The target was the toluene tolerance protein from Oceanospirillaceae.

Target sequence: MKRLLTSVALMLSLLLPTLPAQASWEAASGVVEKVTQDMVTLLEEGVDINNDASLNDAMARVEQRLDGLIDFDYIAQRVMGKFYRRANDAERAHFATVFKHTMVKTYTKALAGFEISRVEVAPQGPESPEPDKQVVTLNVYSGAGTRYSLVNYMLERDGQWQLVNVILDGINLRLTFTNQFADLAERNNGNIQQVITSWESQVDSRVTKTEGS

Starting nanobody, numbered sequentially along the chain: QVQLVESGGGSVQAGGSLRLSCVASGDDLSLYALGWFRQAPGKEREGVAALDISSGRTYYADSVKGRFTVSLDNAKNTVYLQMNSLKPEDTALYYCAAIDGDFYYMLSEANVEYWGQGTQVTVSA

Co-folded model of the target and the binder:
Amino acid sequence: MKRLLTSVALMLSLLLPTLPAQASWEAASGVVEKVTQDMVTLLEEGVDINNDASLNDAMARVEQRLDGLIDFDYIAQRVMGKFYRRANDAERAHFATVFKHTMVKTYTKALAGFEISRVEVAPQGPESPEPDKQVVTLNVYSGAGTRYSLVNYMLERDGQWQLVNVILDGINLRLTFTNQFADLAERNNGNIQQVITSWESQVDSRVTKTEGS
Amino acid sequence: QVQLVESGGGSVQAGGSLRLSCVASGDDLSLYALGWFRQAPGKEREGVAALDISSGRTYYADSVKGRFTVSLDNAKNTVYLQMNSLKPEDTALYYCAAIDGDFYYMLSEANVEYWGQGTQVTVSA
Repeated sequence: MKRLLTSVALMLSLLLPTLPAQASWEAASGVVEKVTQDMVTLLEEGVDINNDASLNDAMARVEQRLDGLIDFDYIAQRVMGKFYRRANDAERAHFATVFKHTMVKTYTKALAGFEISRVEVAPQGPESPEPDKQVVTLNVYSGAGTRYSLVNYMLERDGQWQLVNVILDGINLRLTFTNQFADLAERNNGNIQQVITSWESQVDSRVTKTEGS
Repeated sequence: QVQLVESGGGSVQAGGSLRLSCVASGDDLSLYALGWFRQAPGKEREGVAALDISSGRTYYADSVKGRFTVSLDNAKNTVYLQMNSLKPEDTALYYCAAIDGDFYYMLSEANVEYWGQGTQVTVSA
């Protein structure tokens, strides 16, 4: 009886699953790949950024695909940085709404005149020491063959993989937004409502100027 | 907002030890790793060691593994860097840093959100 129980215990311990970091990376990369494929399919129908109805429709469809991938309340908190605690609840909610809308608009416009010929998930890089934090690199190829690399930082929270940052050509986009928020807040004497109002207008101006050329 | 105040720098002979301290204050410290970067004269600032507040995991540059130990006193929000077997090459201005805890590349300057003022460490031959 003791030898049988010992043998069964050893067999059970050998059968206990280990969750390797590779399995966690594949889960995170699967989420990234699915959303990316949905986005490419959605945008292949074409978007006229100079037609408000077409642009608004595309933005709504992009937003639907991003829901559940990005916790915009959390990201907006991180973008507000040191000014988050100085904001009231209405200002925090307002910025989260404006930030989400601005991100969806910018992303939609950036892809509208862009012919994507291929998207691939790069092989897993160095194994993450933290299974709930994974890096998924996307290679996006234009019709002209230019390769763009987006390094997606993924965080598992409450059983959901979320995109928490993107590195584009070595530029940390979330930190860039944090610095932009801080600069605007300081120039407006800490008036958070004025920062929120100018946030979307500033992004629209930059996108329009770049594409209007 | 996070504020960081370093102390414990000074001069020591090679083979000696120093302990640096960094008192962190602010909200939502669990969103960060606390760590140490250093900049020697004429060199780029480099990551030395970090501790993720939420997970307790530690990270070390290869050049300091086995000689330096990072630790956290949660009750005091204080991160320590115990530096043993110091070499002249460890001479630098040491900065405390609050690093975005959403990343696992903790020793990358690109992921630092807040910096301390720095404390000088000088190791004589």

All structures and binding outcomes here were computed predictions, not measurements.

## Mutant 1: positions 55 and 59

The binder's CDR2 received tryptophan in place of Ser55 and lysine in place of Tyr59. Ser55 had grazed target Glu130, and Tyr59 had hydrogen-bonded to it. The mutant was predicted to bind more weakly than the starting design, which remained the incumbent. No reliable pose emerged, and neither substitution could be blamed alone.

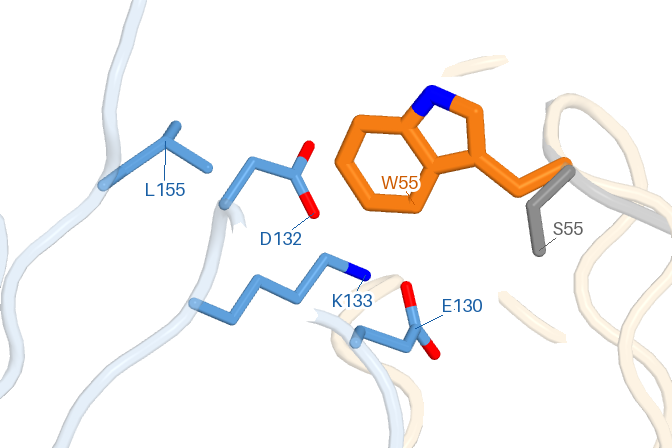
Tryptophan (orange) in place of Ser55 (gray), overlaid on the earlier pose, with target Glu130, Asp132, Lys133 and Leu155 (blue). Dashes in these pictures mark polar contacts in a single prediction; only those that persist from model to model count as bonds in the text.

## Mutant 2: position 105

In CDR3, histidine went in place of Tyr105, which had rested against target Tyr153. The mutant came out ahead in the prediction and became the incumbent. His105 only brushed target Val135, while binder Phe103 traded target Asn165 for Val135. The benefit may have come from giving that neighbouring ring a more hydrophobic partner.

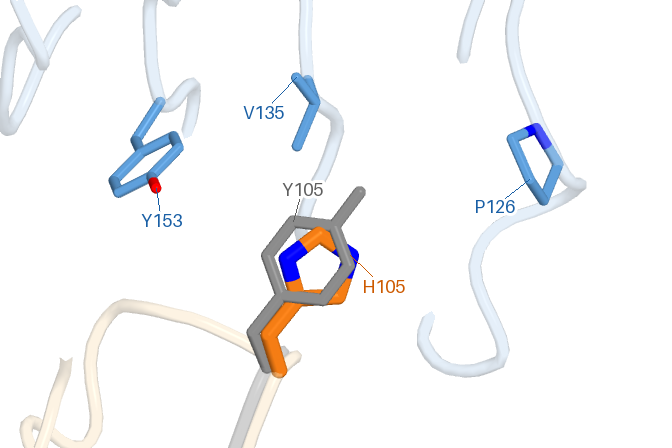
Histidine in place of Tyr105, with target Pro126, Val135 and Tyr153.

## Mutant 3: positions 27 and 102

Asparagine went in place of both Asp27 in CDR1 and Asp102 in CDR3. Asp27 had touched target Lys82 and Arg85; Asp102 had hydrogen-bonded to target Tyr74 and formed salt bridges with Arg78 and Arg174. The predicted effect was strongly negative, and both were discarded. The pose was uncertain, but removing two negative charges beside basic target residues probably weakened the attraction.

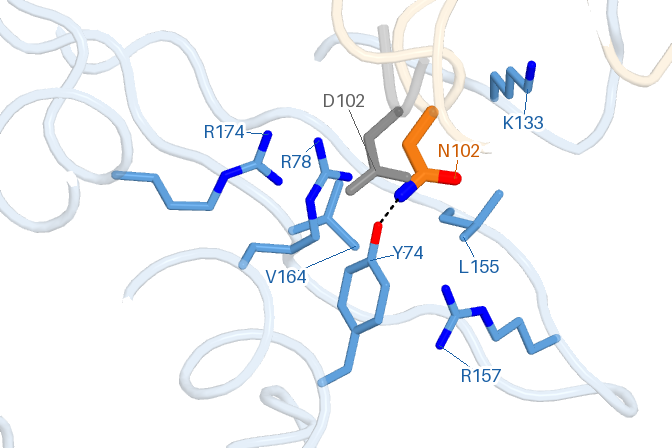
Asparagine in place of Asp102, with target Tyr74, Arg78 and Arg174.

## Mutant 4: position 102

Tyrosine in place of Asp102 altered just this partner of target Tyr74, Arg78 and Arg174. The mutant was far inferior to the incumbent by the score. It could not be placed with confidence, but a bulky neutral ring likely made a poor replacement for a small carboxylate near two arginines.

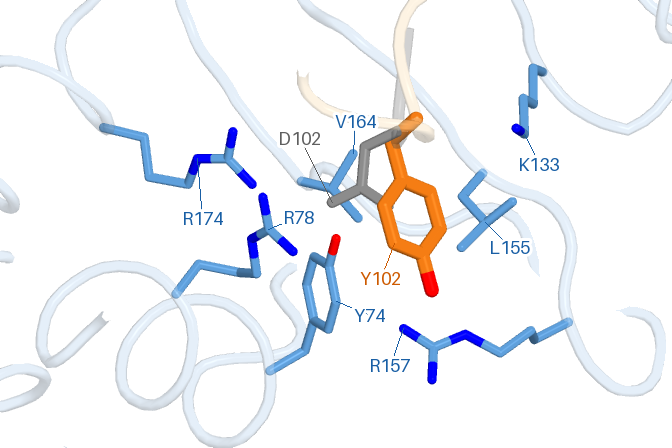
Tyrosine in place of Asp102, with target Tyr74, Arg78 and Arg174.

## Mutant 5: position 31

CDR1 received asparagine in place of Leu31, which had lain against target Arg78 and made a backbone hydrogen bond to it. The substitution was expected to hurt and was dropped. Asn31 hardly reached Arg78, suggesting that leucine's nonpolar side chain fitted the arginine's hydrocarbon stem better in this pose.

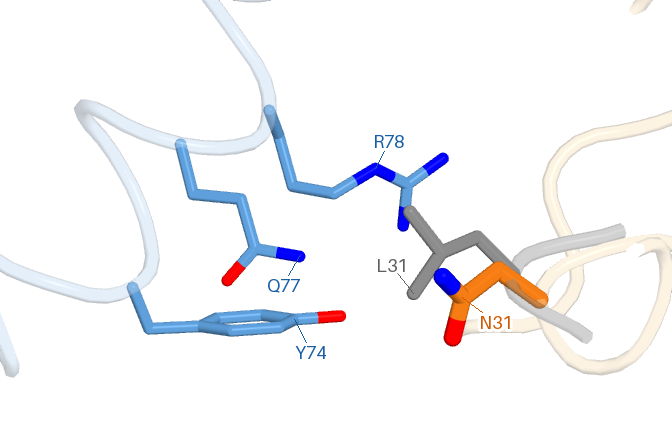
Asparagine in place of Leu31, with target Tyr74, Gln77 and Arg78.

## Mutant 6: position 31

Glycine in place of Leu31 removed the side chain that had leaned on target Arg78. The mutant came out behind the incumbent in the prediction. Gly31 only skimmed Arg78, and binder Phe103 slipped from target Val135 back to Asn165. Lost packing or a looser loop could have been responsible.

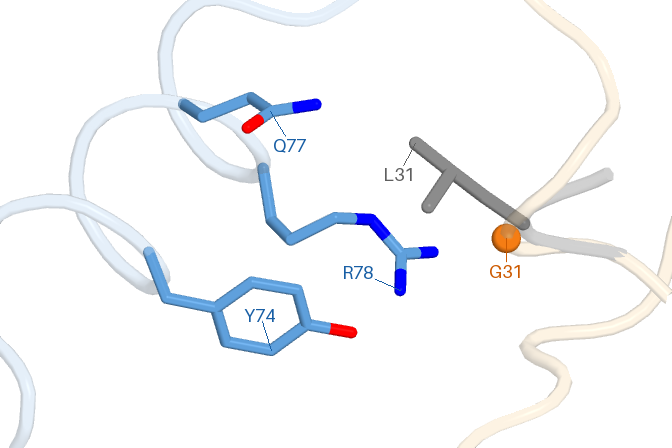
Glycine in place of Leu31, with target Tyr74, Gln77 and Arg78.

## Mutant 7: positions 59 and 113

Phenylalanine went in place of Tyr59, a hydrogen-bond partner of target Glu130, and aspartate in place of CDR3's Glu113, which had touched target Leu175. Binding was predicted to be weaker, so the incumbent stayed. Without a dependable pose, the missing hydroxyl and the shorter acid both remained possible causes.

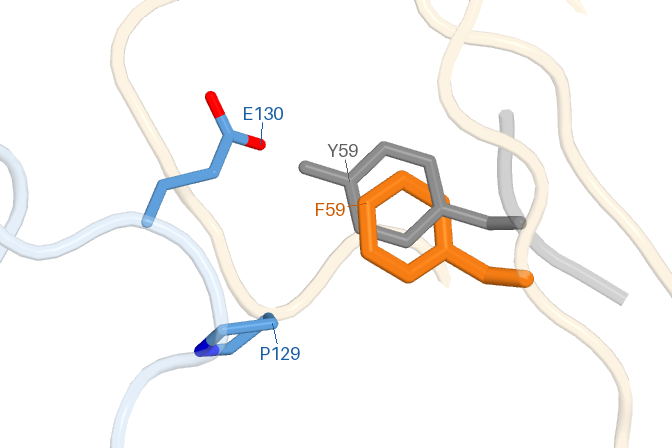
Phenylalanine in place of Tyr59, with target Pro129 and Glu130.

## Mutant 8: positions 57 and 100

Threonine went in place of CDR2's Arg57, which had formed a salt bridge with target Glu130, and lysine in place of CDR3's Asp100, which had paired with target Arg78 and Arg174. The mutant fell far behind the incumbent in the prediction. Its pose was unresolved. A lysine facing two arginines would probably be repelled, although the threonine may also have contributed.

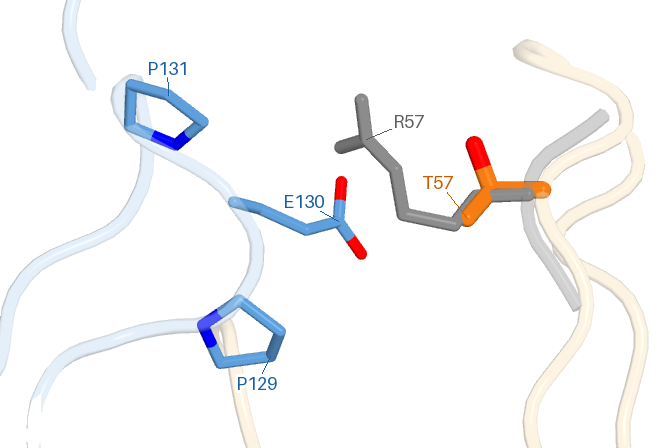
Threonine in place of Arg57, overlaid on the earlier pose, with target Pro129, Glu130 and Pro131.

## Mutant 9: positions 106 and 110

CDR3 received glutamine in place of Met106 and serine in place of Ala110, which had only grazed target Lys133 and Asn172, respectively. The mutant was predicted to bind much more tightly and became the incumbent.

Gln106 settled against target Val135. Ser110 contacted target Ile167 and Gly170, hydrogen-bonded to the Gly170 backbone and made a backbone hydrogen bond to Asn172. The pose shifted: binder Asp102 gained a salt bridge with target Lys133, and binder Phe103 reached target Leu155. In CDR2, Asp52 lost its bridge to Lys133 but escaped the like charge of target Glu130, while Tyr59 lost its hydrogen bond. A better-seated CDR3 probably outweighed these losses, though neither substitution could be credited alone.

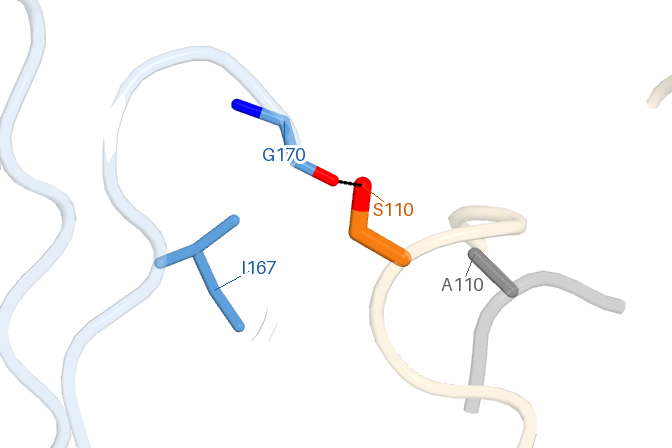
Serine in place of Ala110, with target Ile167 and Gly170.

## Mutant 10: position 34

Methionine went in place of Leu34, a CDR1 residue with no consistent target contact. The predicted effect was negative, and leucine stayed. Met34 made no lasting contact either, and binder His105 gained one with target Pro126. The contacts did not explain the result.

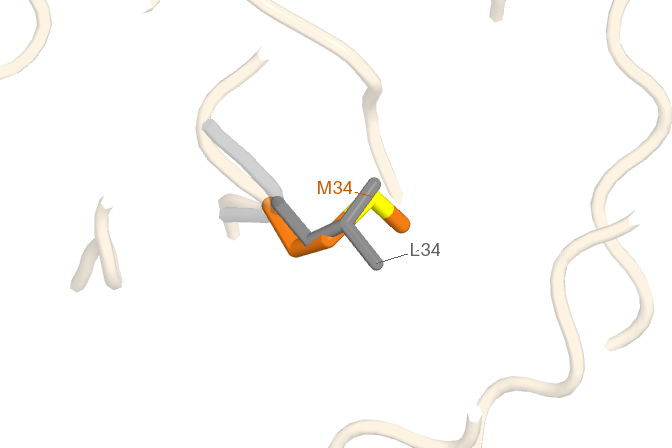
Methionine in place of Leu34, with no target residue near enough to draw.

## Mutant 11: position 105

Tryptophan went in place of His105, which by then lay against target Ser128 and Pro129. The mutant was superior by the score and became the incumbent. Trp105 kept both contacts and added target Lys133. Binder Phe103 reached target Met154, and binder Tyr104 hydrogen-bonded to target Glu130, although binder Ser110 and Asn111 lost hydrogen bonds to target Gly170 and Tyr153. In the shifted pose, the broader ring probably covered the target loop better.

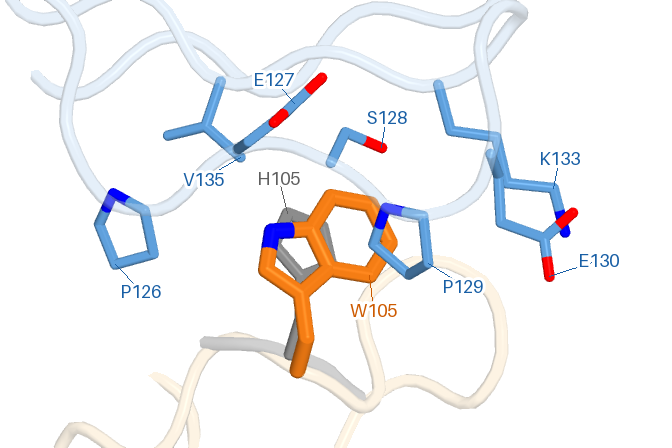
Tryptophan in place of His105, with target Ser128, Pro129 and Lys133.

## Mutant 12: position 57

Asparagine went in place of Arg57, the salt-bridge partner of target Glu130. Predicted binding was about the same, and the incumbent was kept. Asn57 hydrogen-bonded to Glu130, suggesting that a neutral polar contact was enough here.

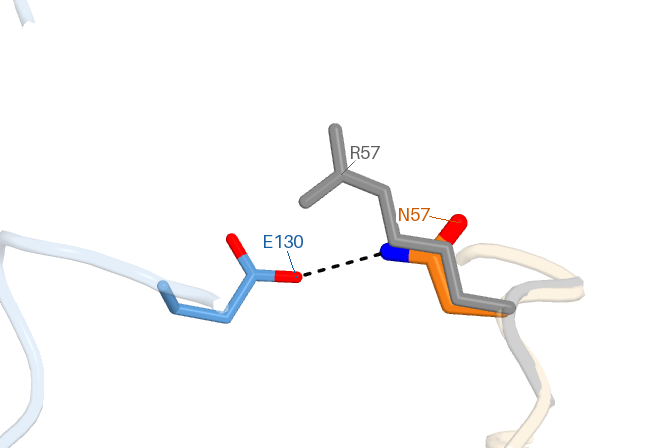
Asparagine in place of Arg57, with target Glu130.

## Mutant 13: positions 31 and 102

Asparagine in place of Leu31 was combined with tyrosine in place of Asp102. Leu31 had touched target Arg78; Asp102 had engaged target Tyr74, Lys133 and Leu155. The mutant was predicted to bind far more weakly and was discarded. Asn31 had no stable contact, and Tyr102 kept only Leu155, losing the hydrogen bond and salt bridge. The earlier single substitutions suggested that tyrosine did more of the damage.

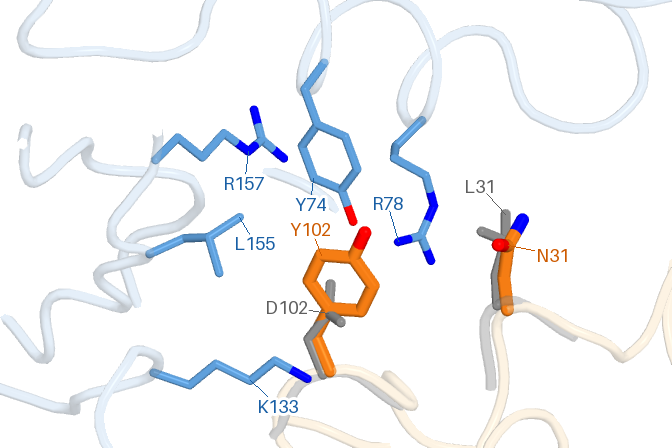
Tyrosine in place of Asp102 and asparagine in place of Leu31, with target Tyr74, Arg78, Lys133 and Leu155.

## Mutant 14: positions 31 and 108

Aspartate went in place of Leu31, which had rested on target Arg78, and glycine in place of CDR3's Ser108, which had brushed target Tyr153. The mutant came out about level in the prediction and was not adopted. Asp31 scarcely met Arg78 despite its opposite charge, and Gly108 held no contact. Binder Ser110 and Asn111 regained their hydrogen bonds, perhaps offsetting lost packing.

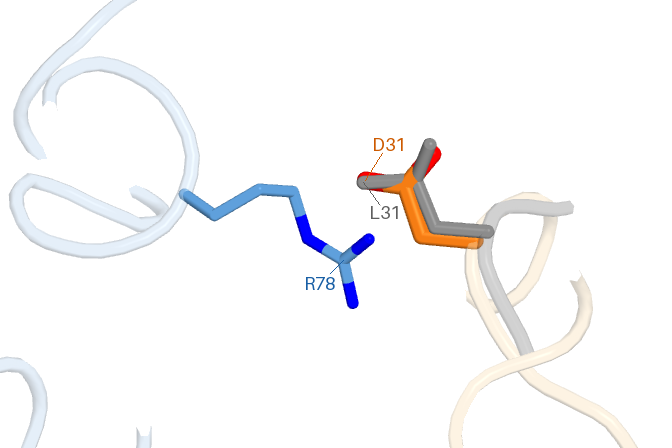
Aspartate in place of Leu31, with target Arg78.

## Mutant 15: position 27

Serine went in place of Asp27, which had lain against target Lys82. The predicted effect was roughly neutral, and aspartate stayed. Ser27 made only glancing contact with Lys82, so this charge apparently mattered little in the current pose.

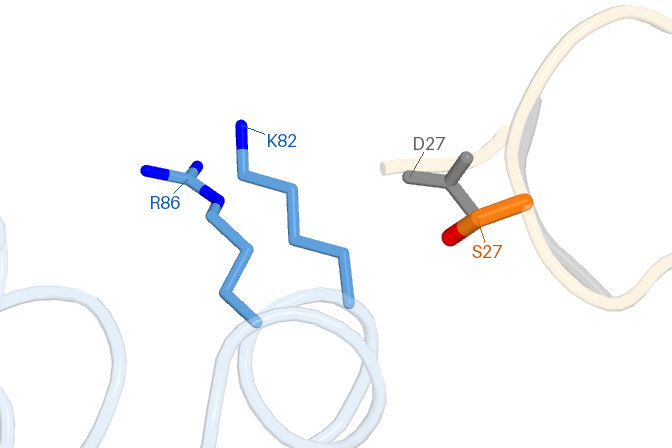
Serine in place of Asp27, with target Lys82 and Arg86.

## Mutant 16: position 34

Isoleucine went in place of Leu34, which still had no regular target partner. The mutant roughly tied with the incumbent by the score and was set aside. Ile34 also stayed clear of the target. A branched side chain may have suited the nanobody's own packing better than methionine had.

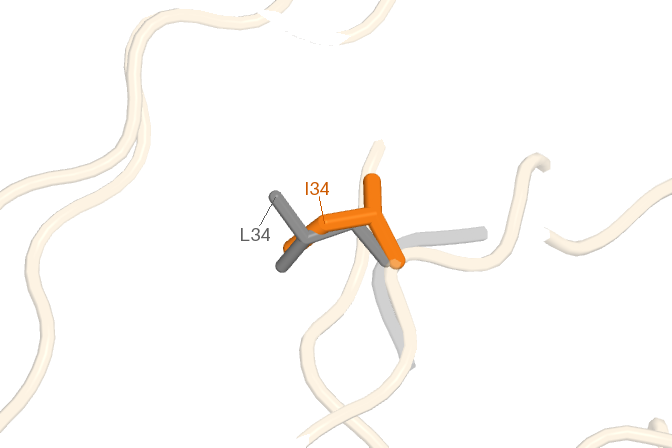
Isoleucine in place of Leu34, with no target residue near enough to draw.

## Mutant 17: positions 31 and 103

Phenylalanine went in place of Leu31, beside target Arg78, and valine in place of Phe103, which had touched target Lys133, Val135, Tyr153, Met154, Leu155 and Val164. The pair was expected to hurt and was dropped. Phe31 spread over target Tyr74, Gln77 and Arg78, but Val103 retained only Val135 and Tyr153. Valine probably underfilled this largely hydrophobic patch, though it was not tested alone and contacts elsewhere also changed.

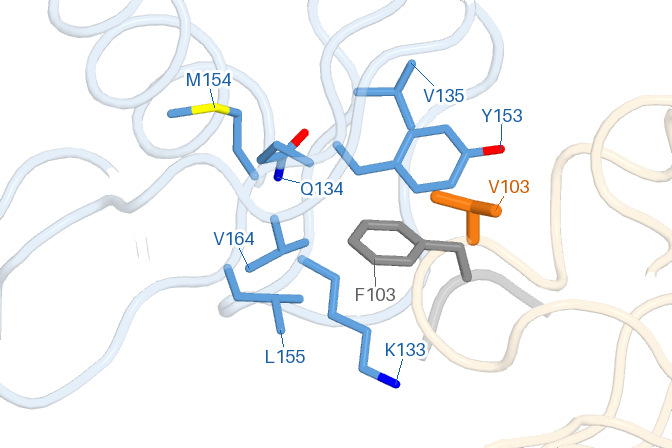
Valine in place of Phe103, with target Val135, Tyr153, Leu155 and Val164.

## Mutant 18: position 100

Asparagine went in place of Asp100, which had formed salt bridges with target Arg78 and Arg174. The mutant was predicted to bind more weakly than the incumbent. Asn100 hydrogen-bonded to target Tyr74 instead, and Arg78 lost its bridge to binder Glu113 while gaining one to binder Asp102. Because asparagine nearly matches aspartate in size, the missing charge was the likely cause.

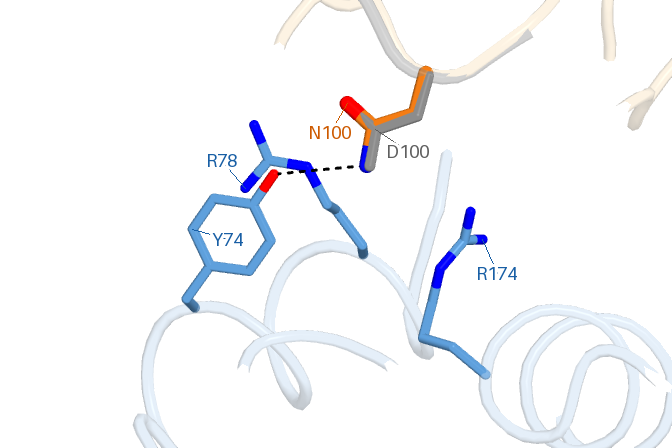
Asparagine in place of Asp100, with target Tyr74, Arg78 and Arg174.

## What the predictions favored

The best design was mutant 11, predicted to bind far more tightly than the start. It carried tryptophan in place of Tyr105, glutamine in place of Met106 and serine in place of Ala110.

Final sequence: QVQLVESGGGSVQAGGSLRLSCVASGDDLSLYALGWFRQAPGKEREGVAALDISSGRTYYADSVKGRFTVSLDNAKNTVYLQMNSLKPEDTALYYCAAIDGDFYWQLSESNVEYWGQGTQVTVSA

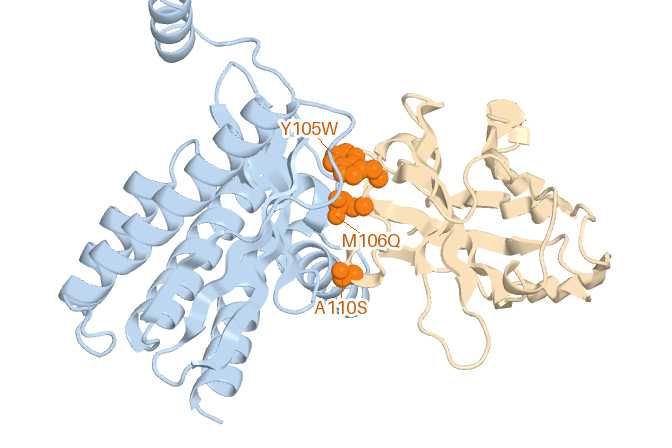
The final complex, with the target pale blue, the binder pale orange and the side chains that differ from the start as orange spheres.

CDR3 carried most of the modelled interface. The predictions favored acids facing the target's basic residues: binder Asp100 and Glu113 against Arg78 and Arg174, and binder Asp102 against Lys133, with a hydrogen bond to target Tyr74. They also favored large rings, with Phe103 on the target's hydrophobic strands and Trp105 on the target loop around Pro129. Polar Gln106 and Ser110 were favored as a pair, and no replacement improved on Leu31 beside target Arg78.

Binder positions 27 and 57 tolerated smaller neutral polar residues, and position 34 accepted isoleucine but disfavored methionine. The predictions argued against removing the charge at 100 or 102, against asparagine or glycine at 31 and, less certainly, against shrinking Phe103.